Target, dynein axonemal light chain 1 (possibly a single domain of it): MLYLNFILNNLCELWISYNLIEKLKGIHWMKNLKVLYMSNNLVKDWAEFARLADLPCLVDLVFVGNPLEDKHSAEGTWMAEASKQLPNLKKLDGTPLIKQEEDEGNEES

Starting binder, a 118-residue nanobody: QVQLVESGGGLVQAGGSLRLSCVVSGSTISDNRVGWYRQAPGKQRELVAAIFANGRTRYVDSVKGRFTISKDNAKKTVYLQMNSLKPEDTADYFCNLRYDRIPFPSVWGQGTQVTVSS

Backbone model:
Amino acid sequence: MLYLNFILNNLCELWISYNLIEKLKGIHWMKNLKVLYMSNNLVKDWAEFARLADLPCLVDLVFVGNPLEDKHSAEGTWMAEASKQLPNLKKLDGTPLIKQEEDEGNEES
Amino acid sequence: QVQLVESGGGLVQAGGSLRLSCVVSGSTISDNRVGWYRQAPGKQRELVAAIFANGRTRYVDSVKGRFTISKDNAKKTVYLQMNSLKPEDTADYFCNLRYDRIPFPSVWGQGTQVTVSS
Repeated sequence: MLYLNFILNNLCELWISYNLIEKLKGIHWMKNLKVLYMSNNLVKDWAEFARLADLPCLVDLVFVGNPLEDKHSAEGTWMAEASKQLPNLKKLDGTPLIKQEEDEGNEES
Repeated sequence: QVQLVESGGGLVQAGGSLRLSCVVSGSTISDNRVGWYRQAPGKQRELVAAIFANGRTRYVDSVKGRFTISKDNAKKTVYLQMNSLKPEDTADYFCNLRYDRIPFPSVWGQGTQVTVSS
């Protein structure tokens, strides 16, 4: 990801759907980002998706149409697993997320 | 404004069938993706089936061979035929319309409850 990270540092919304993004290295530079629309990209690994947890302000994500989403939606687990990876997220793919009782995740950190 | 109204839910015994309907007003369905999602208590809402503008369909693996999504563009109605129902299919079922030209937001119905008893 390019030197644009320094310019985009203050952005609250980023609309980058329908691109060829495979990796999210450097995403952590967008410390003020609240809304990320990145549907129809090429992200396929949970390890890359988990980098979005480094975004302290991220609450609204659109990720549908990435290979990772496609696979886990076919398994019926996408919304549940993605919400576990991003516990502060409030909306995913246009769906408000339910805050679940976190008796395992919060106590281990 | 675009509105989606689901109907056809209810109580049914395992092995039975239901047909859900989603009537769309304020938009067409011929050029949009329409899907059915379900949500069990305390769980996230997950995809069940979708039908695309070109007529292609997509299903979660657990319902393949049992559920069929279809549409009637003239009636602006999307159907989910649910056969061989199992207790695991018990959930609130929601219709969803997705705008192809916008990389985000979709429109949701208010849902219809399906309860499958053993």

Residues are numbered sequentially along each chain, not by an antibody scheme. The site spans a strand surface of the target (W15, Y37, V62), nearby loops (Y18, V64, D93 to I98) and a largely helical stretch from E69 to S83. All structures and binding outcomes here are computed, and none is measured.

In the starting model, binder framework residues Q44 and E46 lie against target M79 and A80, while R45 and W108 rest on target T95. CDR2 reaches target E69 and D70, and CDR3 lies over the strands. Substitutions are always in the binder, and each mutant is compared with the baseline, the best design up to that point.

Carrying P103V, the predicted complex appears far less stable than the baseline. This CDR3 proline only grazes target S17, S39 and V62, yet with valine no reliable binding mode emerges. Such light contacts hardly explain the loss, which may instead reflect a change in loop shape.

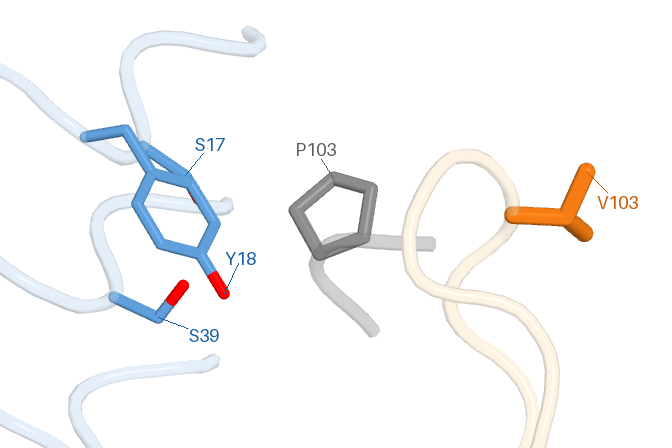
P103V laid onto the baseline pose near target S17, Y18 and S39, with the old side chain gray, the new one orange and target residues blue. Here and below, any dashes link polar atoms that lie close in one sampled model; some don't hold up in repeat predictions, and the text doesn't count them.

In the calculations, P103Y appears to compromise binding severely. Tyrosine offers the strand surface more area than proline, but the mutant cannot be placed with confidence. A rigid aromatic ring may be hard to accommodate here.

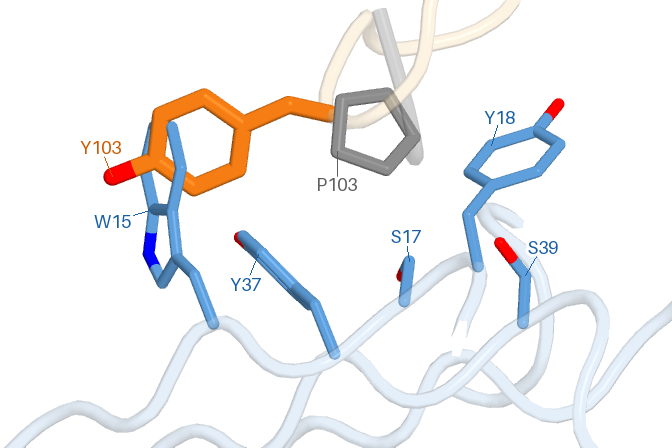
P103Y superposed on the baseline pose, with target W15, S17, Y18, Y37 and S39.

The R58F mutant is predicted to bind much more weakly than the baseline. In CDR2, R58 forms salt bridges with target E69 and D70 and hydrogen bonds to the D70 backbone. Phenylalanine can do neither, which plausibly explains why no dependable pose remains.

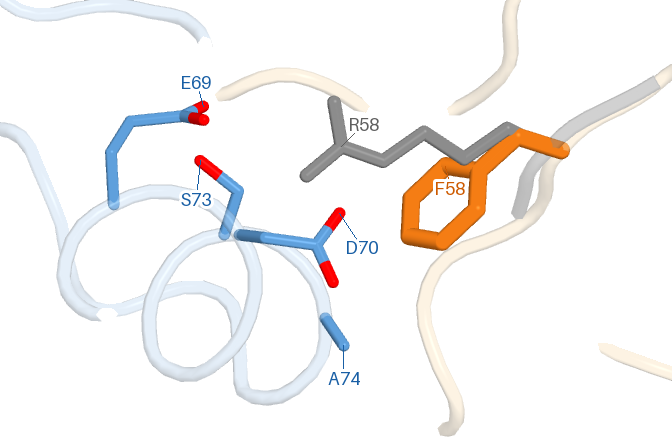
R58F superposed on the baseline pose, with target E69, D70, S73 and A74.

Relative to the baseline, the combination of R58S, F104I and S106V is expected to bind worse. S58 gives up the acidic patch, and I104 loses the packing of F104 on target W15 and Y37. V106 settles against target G94, which serine only brushed, while binder E46 loses its hydrogen bond to the target W78 backbone. The cost cannot be assigned to any one substitution.

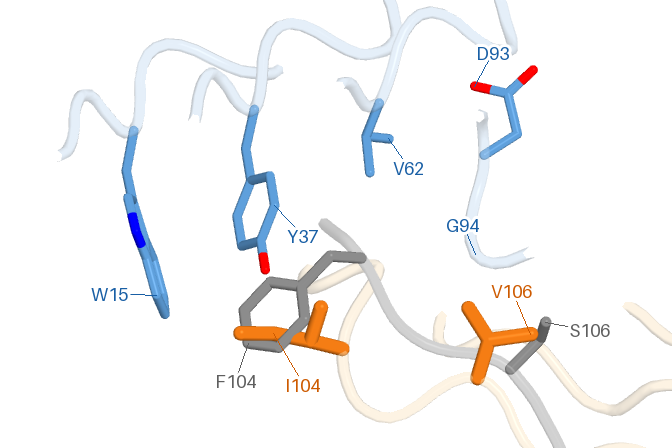
F104I and S106V with target W15, Y37, V62, D93 and G94.

With R58N, D100V and F104T together, predicted binding worsens sharply. The mutant removes the charge facing target E69 and D70, the aspartate near target Y18 and the ring on target W15 and Y37. No trustworthy pose is left to separate these effects.

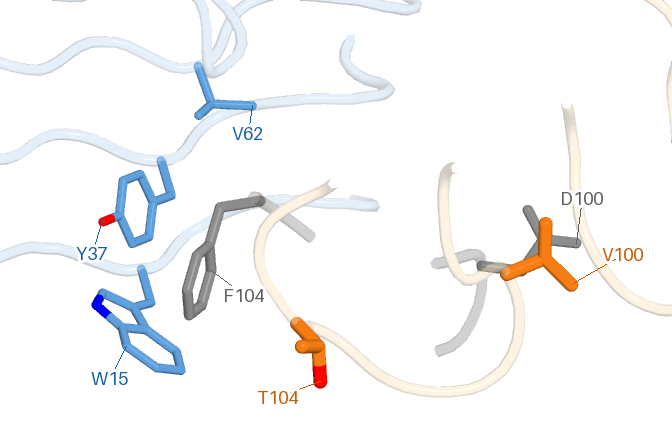
D100V and F104T superposed on the baseline pose, with target W15, Y37 and V62.

F104L is a predicted loss for binding. Leucine keeps the hydrophobic character but makes no lasting contact, whereas phenylalanine packs on target W15 and Y37. This aromatic surface seems to need the reach and flat face of a ring.

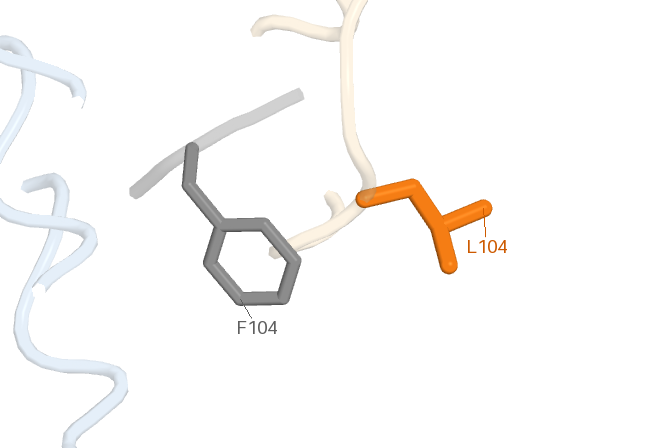
F104L, with the old binder laid onto the new pose and no target residue near enough to draw.

With D100Y, the modelled complex appears much less stable than the baseline. D100, in CDR3, only skims target Y18, yet the tyrosine mutant finds no convincing pose. The baseline contacts do not account for so large an effect.

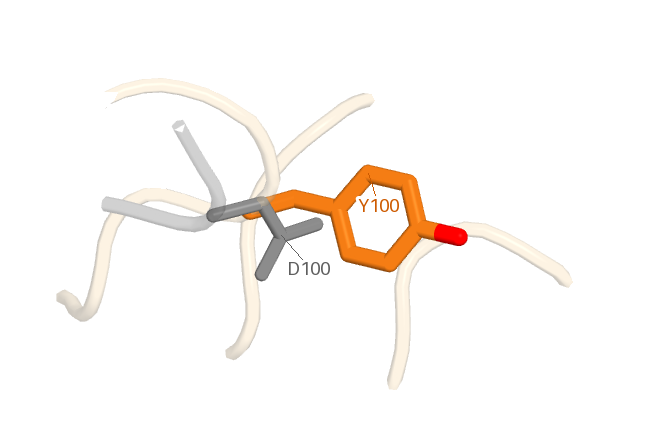
D100Y superposed on the baseline pose, with no target residue near enough to draw.

In the models, R98I, I102K and S106T together appear to boost binding. The new CDR3 side chains do little directly: I98 gives up the packing of arginine on target V64, K102 just brushes target W15, and T106 has no persistent contact. Elsewhere, binder D100 gains hydrogen bonds to target Y18 and, through backbone, to S39, although R58 stops packing on target D70 and F104 on target Y37. A repositioned loop may underlie the gain. All three substitutions are carried forward.

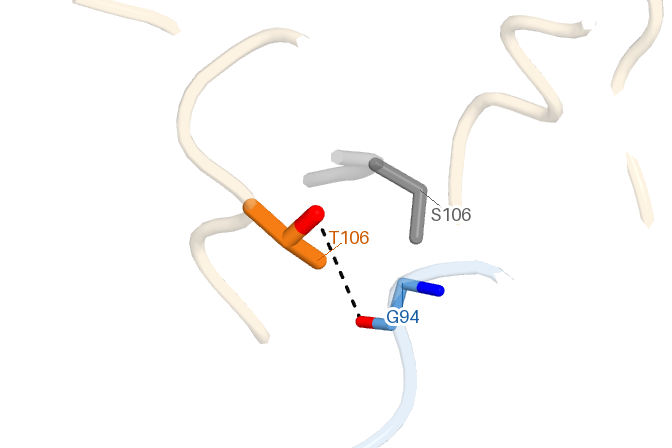
S106T beside target G94, with the old binder laid onto the new pose.

The mutant combining D100L, R101L and K102Y is predicted to bind far less strongly than this baseline. It replaces a charged run of CDR3 with hydrophobic residues, including D100, which hydrogen bonds to target Y18, and R101, which packs on the same tyrosine. No reliable pose results, suggesting that this stretch is better left polar.

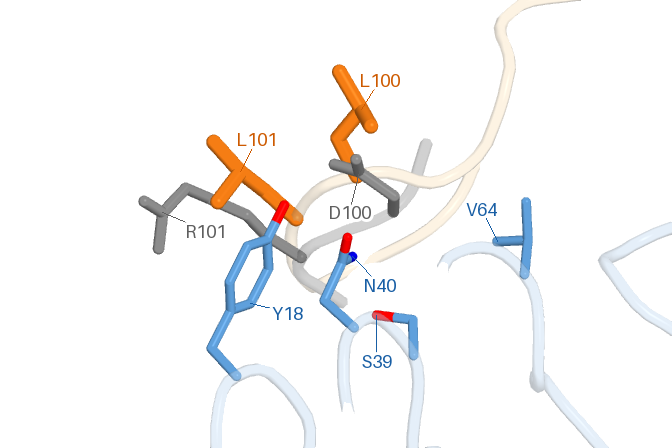
D100L and R101L with target Y18, S39, N40 and V64.

Compared with the baseline, the reversion T106S is expected to bind far worse. Serine hydrogen bonds to the target G94 backbone, where threonine has no stable contact, so the contacts do not explain the result. The branched threonine may help set the loop conformation in this background.

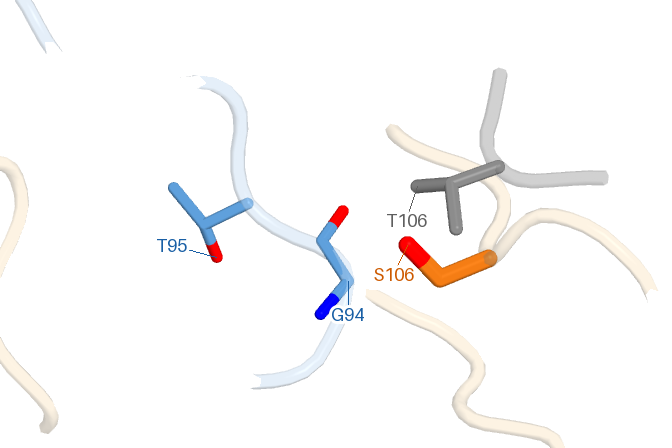
T106S with target G94 and T95.

On introducing P105E, predicted binding improves. Neither residue holds a contact with the target at this CDR3 position, so the effect is probably indirect. Binder D100 gains a hydrogen bond to target N40 while losing the one to S39, and F104 replaces P103 against target Y37. Binder Q44 loses a hydrogen bond to target S83. Removing the proline may let the neighboring phenylalanine seat better, and E105 joins the baseline.

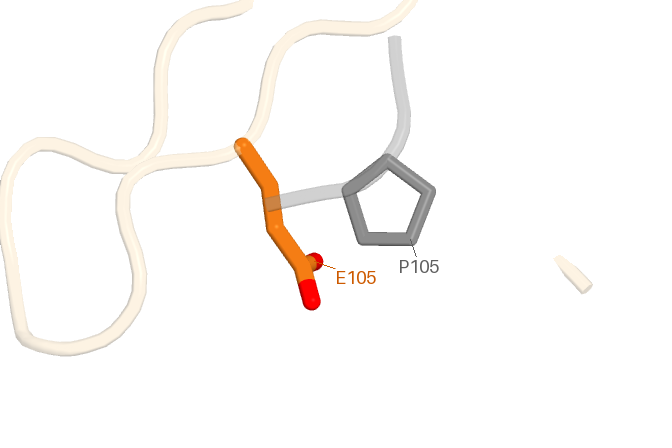
P105E, with the old binder laid onto the new pose and no target residue close enough to show.

I98M is a gain for modelled binding. Methionine lightly touches target D93, whereas isoleucine has no regular partner. Binder Q44 recovers its hydrogen bond to target S83, and D100 gains a backbone hydrogen bond to target Y18. The flexible side chain may ease the fit at the base of CDR3, and M98 is retained.

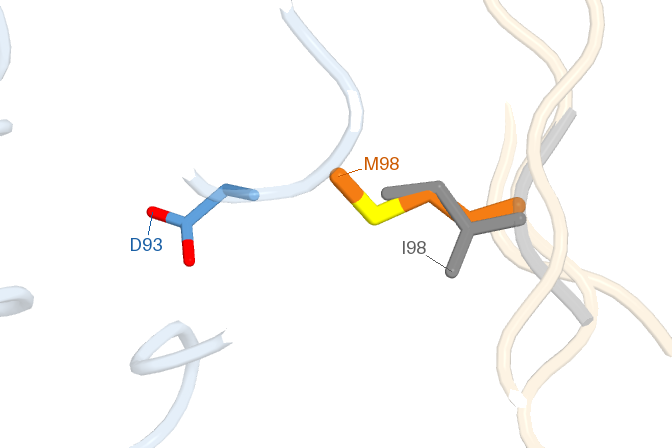
I98M beside target D93.

Carrying R58N, K102T and P103W, the computed complex appears far less stable than the baseline. N58 hydrogen bonds to target D70 but cannot form the salt bridges. T102 grazes target Y37, and W103 packs on target Y18 and S39, leaving target W15 to binder F104. In the framework, Q44 loses its bond to target S83, and E46 loses contact with target G76 and the W78 backbone. The new packing evidently fails to compensate, though no single cause is isolated.

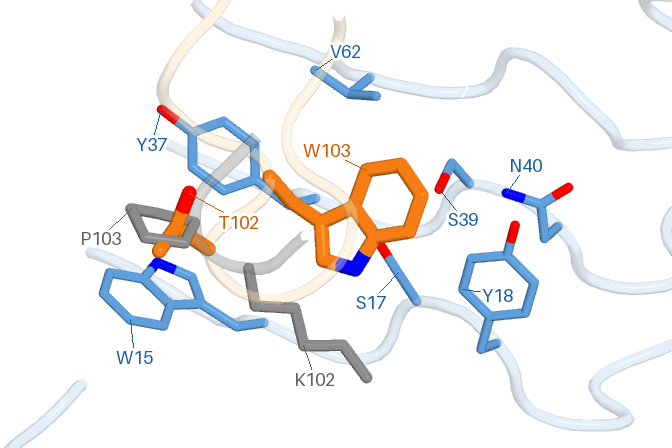
P103W and K102T among target W15, S17, Y18, Y37, S39, N40 and V62.

By prediction, Y59V appears to weaken binding greatly. This CDR2 tyrosine makes only glancing contact with target A74, and valine makes none that persists. That difference seems too small to be the cause, and Y59 may instead support the segment that presents binder R58.

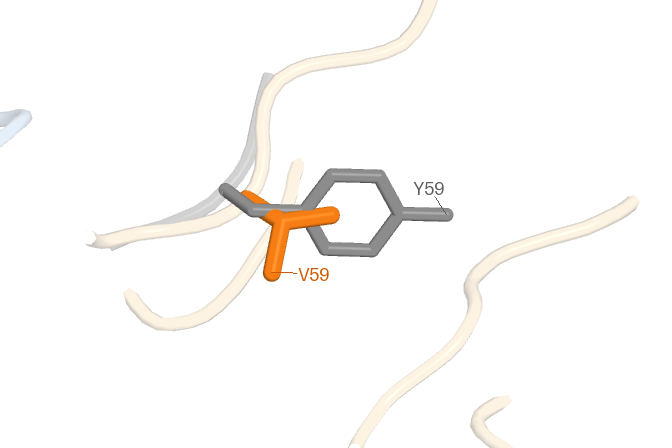
Y59V, with no target residue close enough to show.

The T106Q mutant is predicted to bind much less tightly than the baseline. By this stage T106 packs on target G94 and hydrogen bonds to its backbone. Glutamine keeps the packing but bonds instead to target T95 and the D93 backbone. Meanwhile, binder Q44 loses packing on target L97, R45 loses packing on target T95, and R58 loses its bond to the target D70 backbone. The longer side chain may nudge the whole binder out of position.

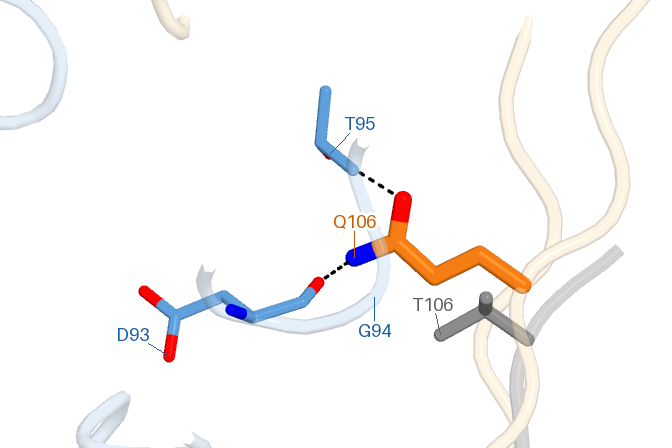
T106Q with target D93, G94 and T95.

Relative to the baseline, D100M is expected to bind far worse. The backbone hydrogen bond to target Y18 gives way to faint contacts with target Y18, S39, N40 and V64, and binder R58 loses its bond to the target D70 backbone. As with the other replacements here, a more hydrophobic residue seems ill suited to this largely polar patch.

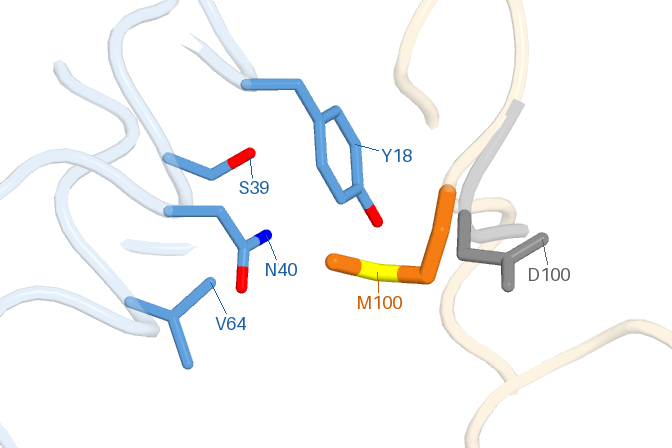
D100M with target Y18, S39, N40 and V64.

With P103R, predicted binding holds at about the baseline level. Arginine packs on target W15 as proline does, although binder R58 loses its bond to the target D70 backbone. A flexible side chain may fit where branched or aromatic ones do not, but valine and tyrosine were tested in a different background. P103 is kept.

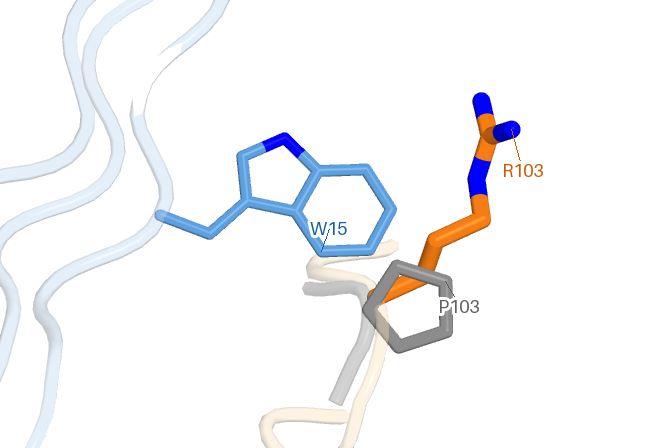
P103R against target W15.

The best design overall carries R98M, I102K, P105E and S106T. It has a confidently modelled interface and is predicted to bind far better than the starting nanobody.

Final sequence: QVQLVESGGGLVQAGGSLRLSCVVSGSTISDNRVGWYRQAPGKQRELVAAIFANGRTRYVDSVKGRFTISKDNAKKTVYLQMNSLKPEDTADYFCNLMYDRKPFETVWGQGTQVTVSS

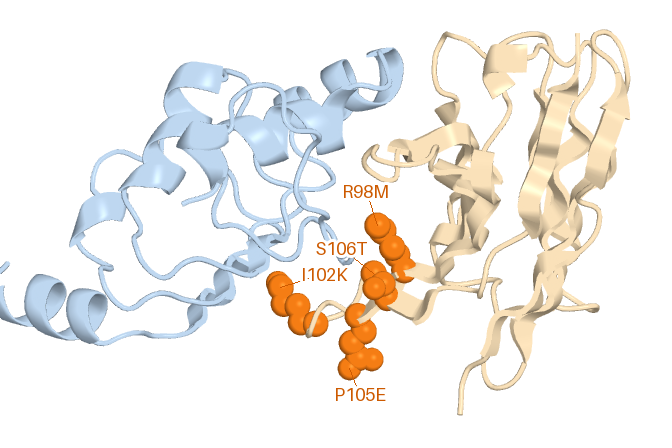
The final complex, with the target pale blue, the binder pale orange and side chains that differ from the start as orange spheres.

Against this target, the predictions favor arginine at binder position 58, facing target E69 and D70, with Y59 beside it. In CDR3 they favor aspartate at 100 by target Y18, proline or arginine at 103 on target W15, phenylalanine at 104 on target Y37, V62 and D93, and threonine at 106 on target G94. M98 and E105 appear to help indirectly, while K102 is supported only as part of a combination.

The framework contacts also carry the modelled interface, although these positions were never varied. Binder Q44 and E46 hydrogen bond along target W78 to S83, Q44 also reaches target I98, D61 meets target A74, and R45 and W108 rest on target T95. The predictions disfavor losing the charge at 58, hydrophobic residues at 100, valine or aromatics at 103, an aliphatic residue at 104, and a smaller or longer side chain at 106. Extra contacts from one residue are not enough when the rest of the interface loosens.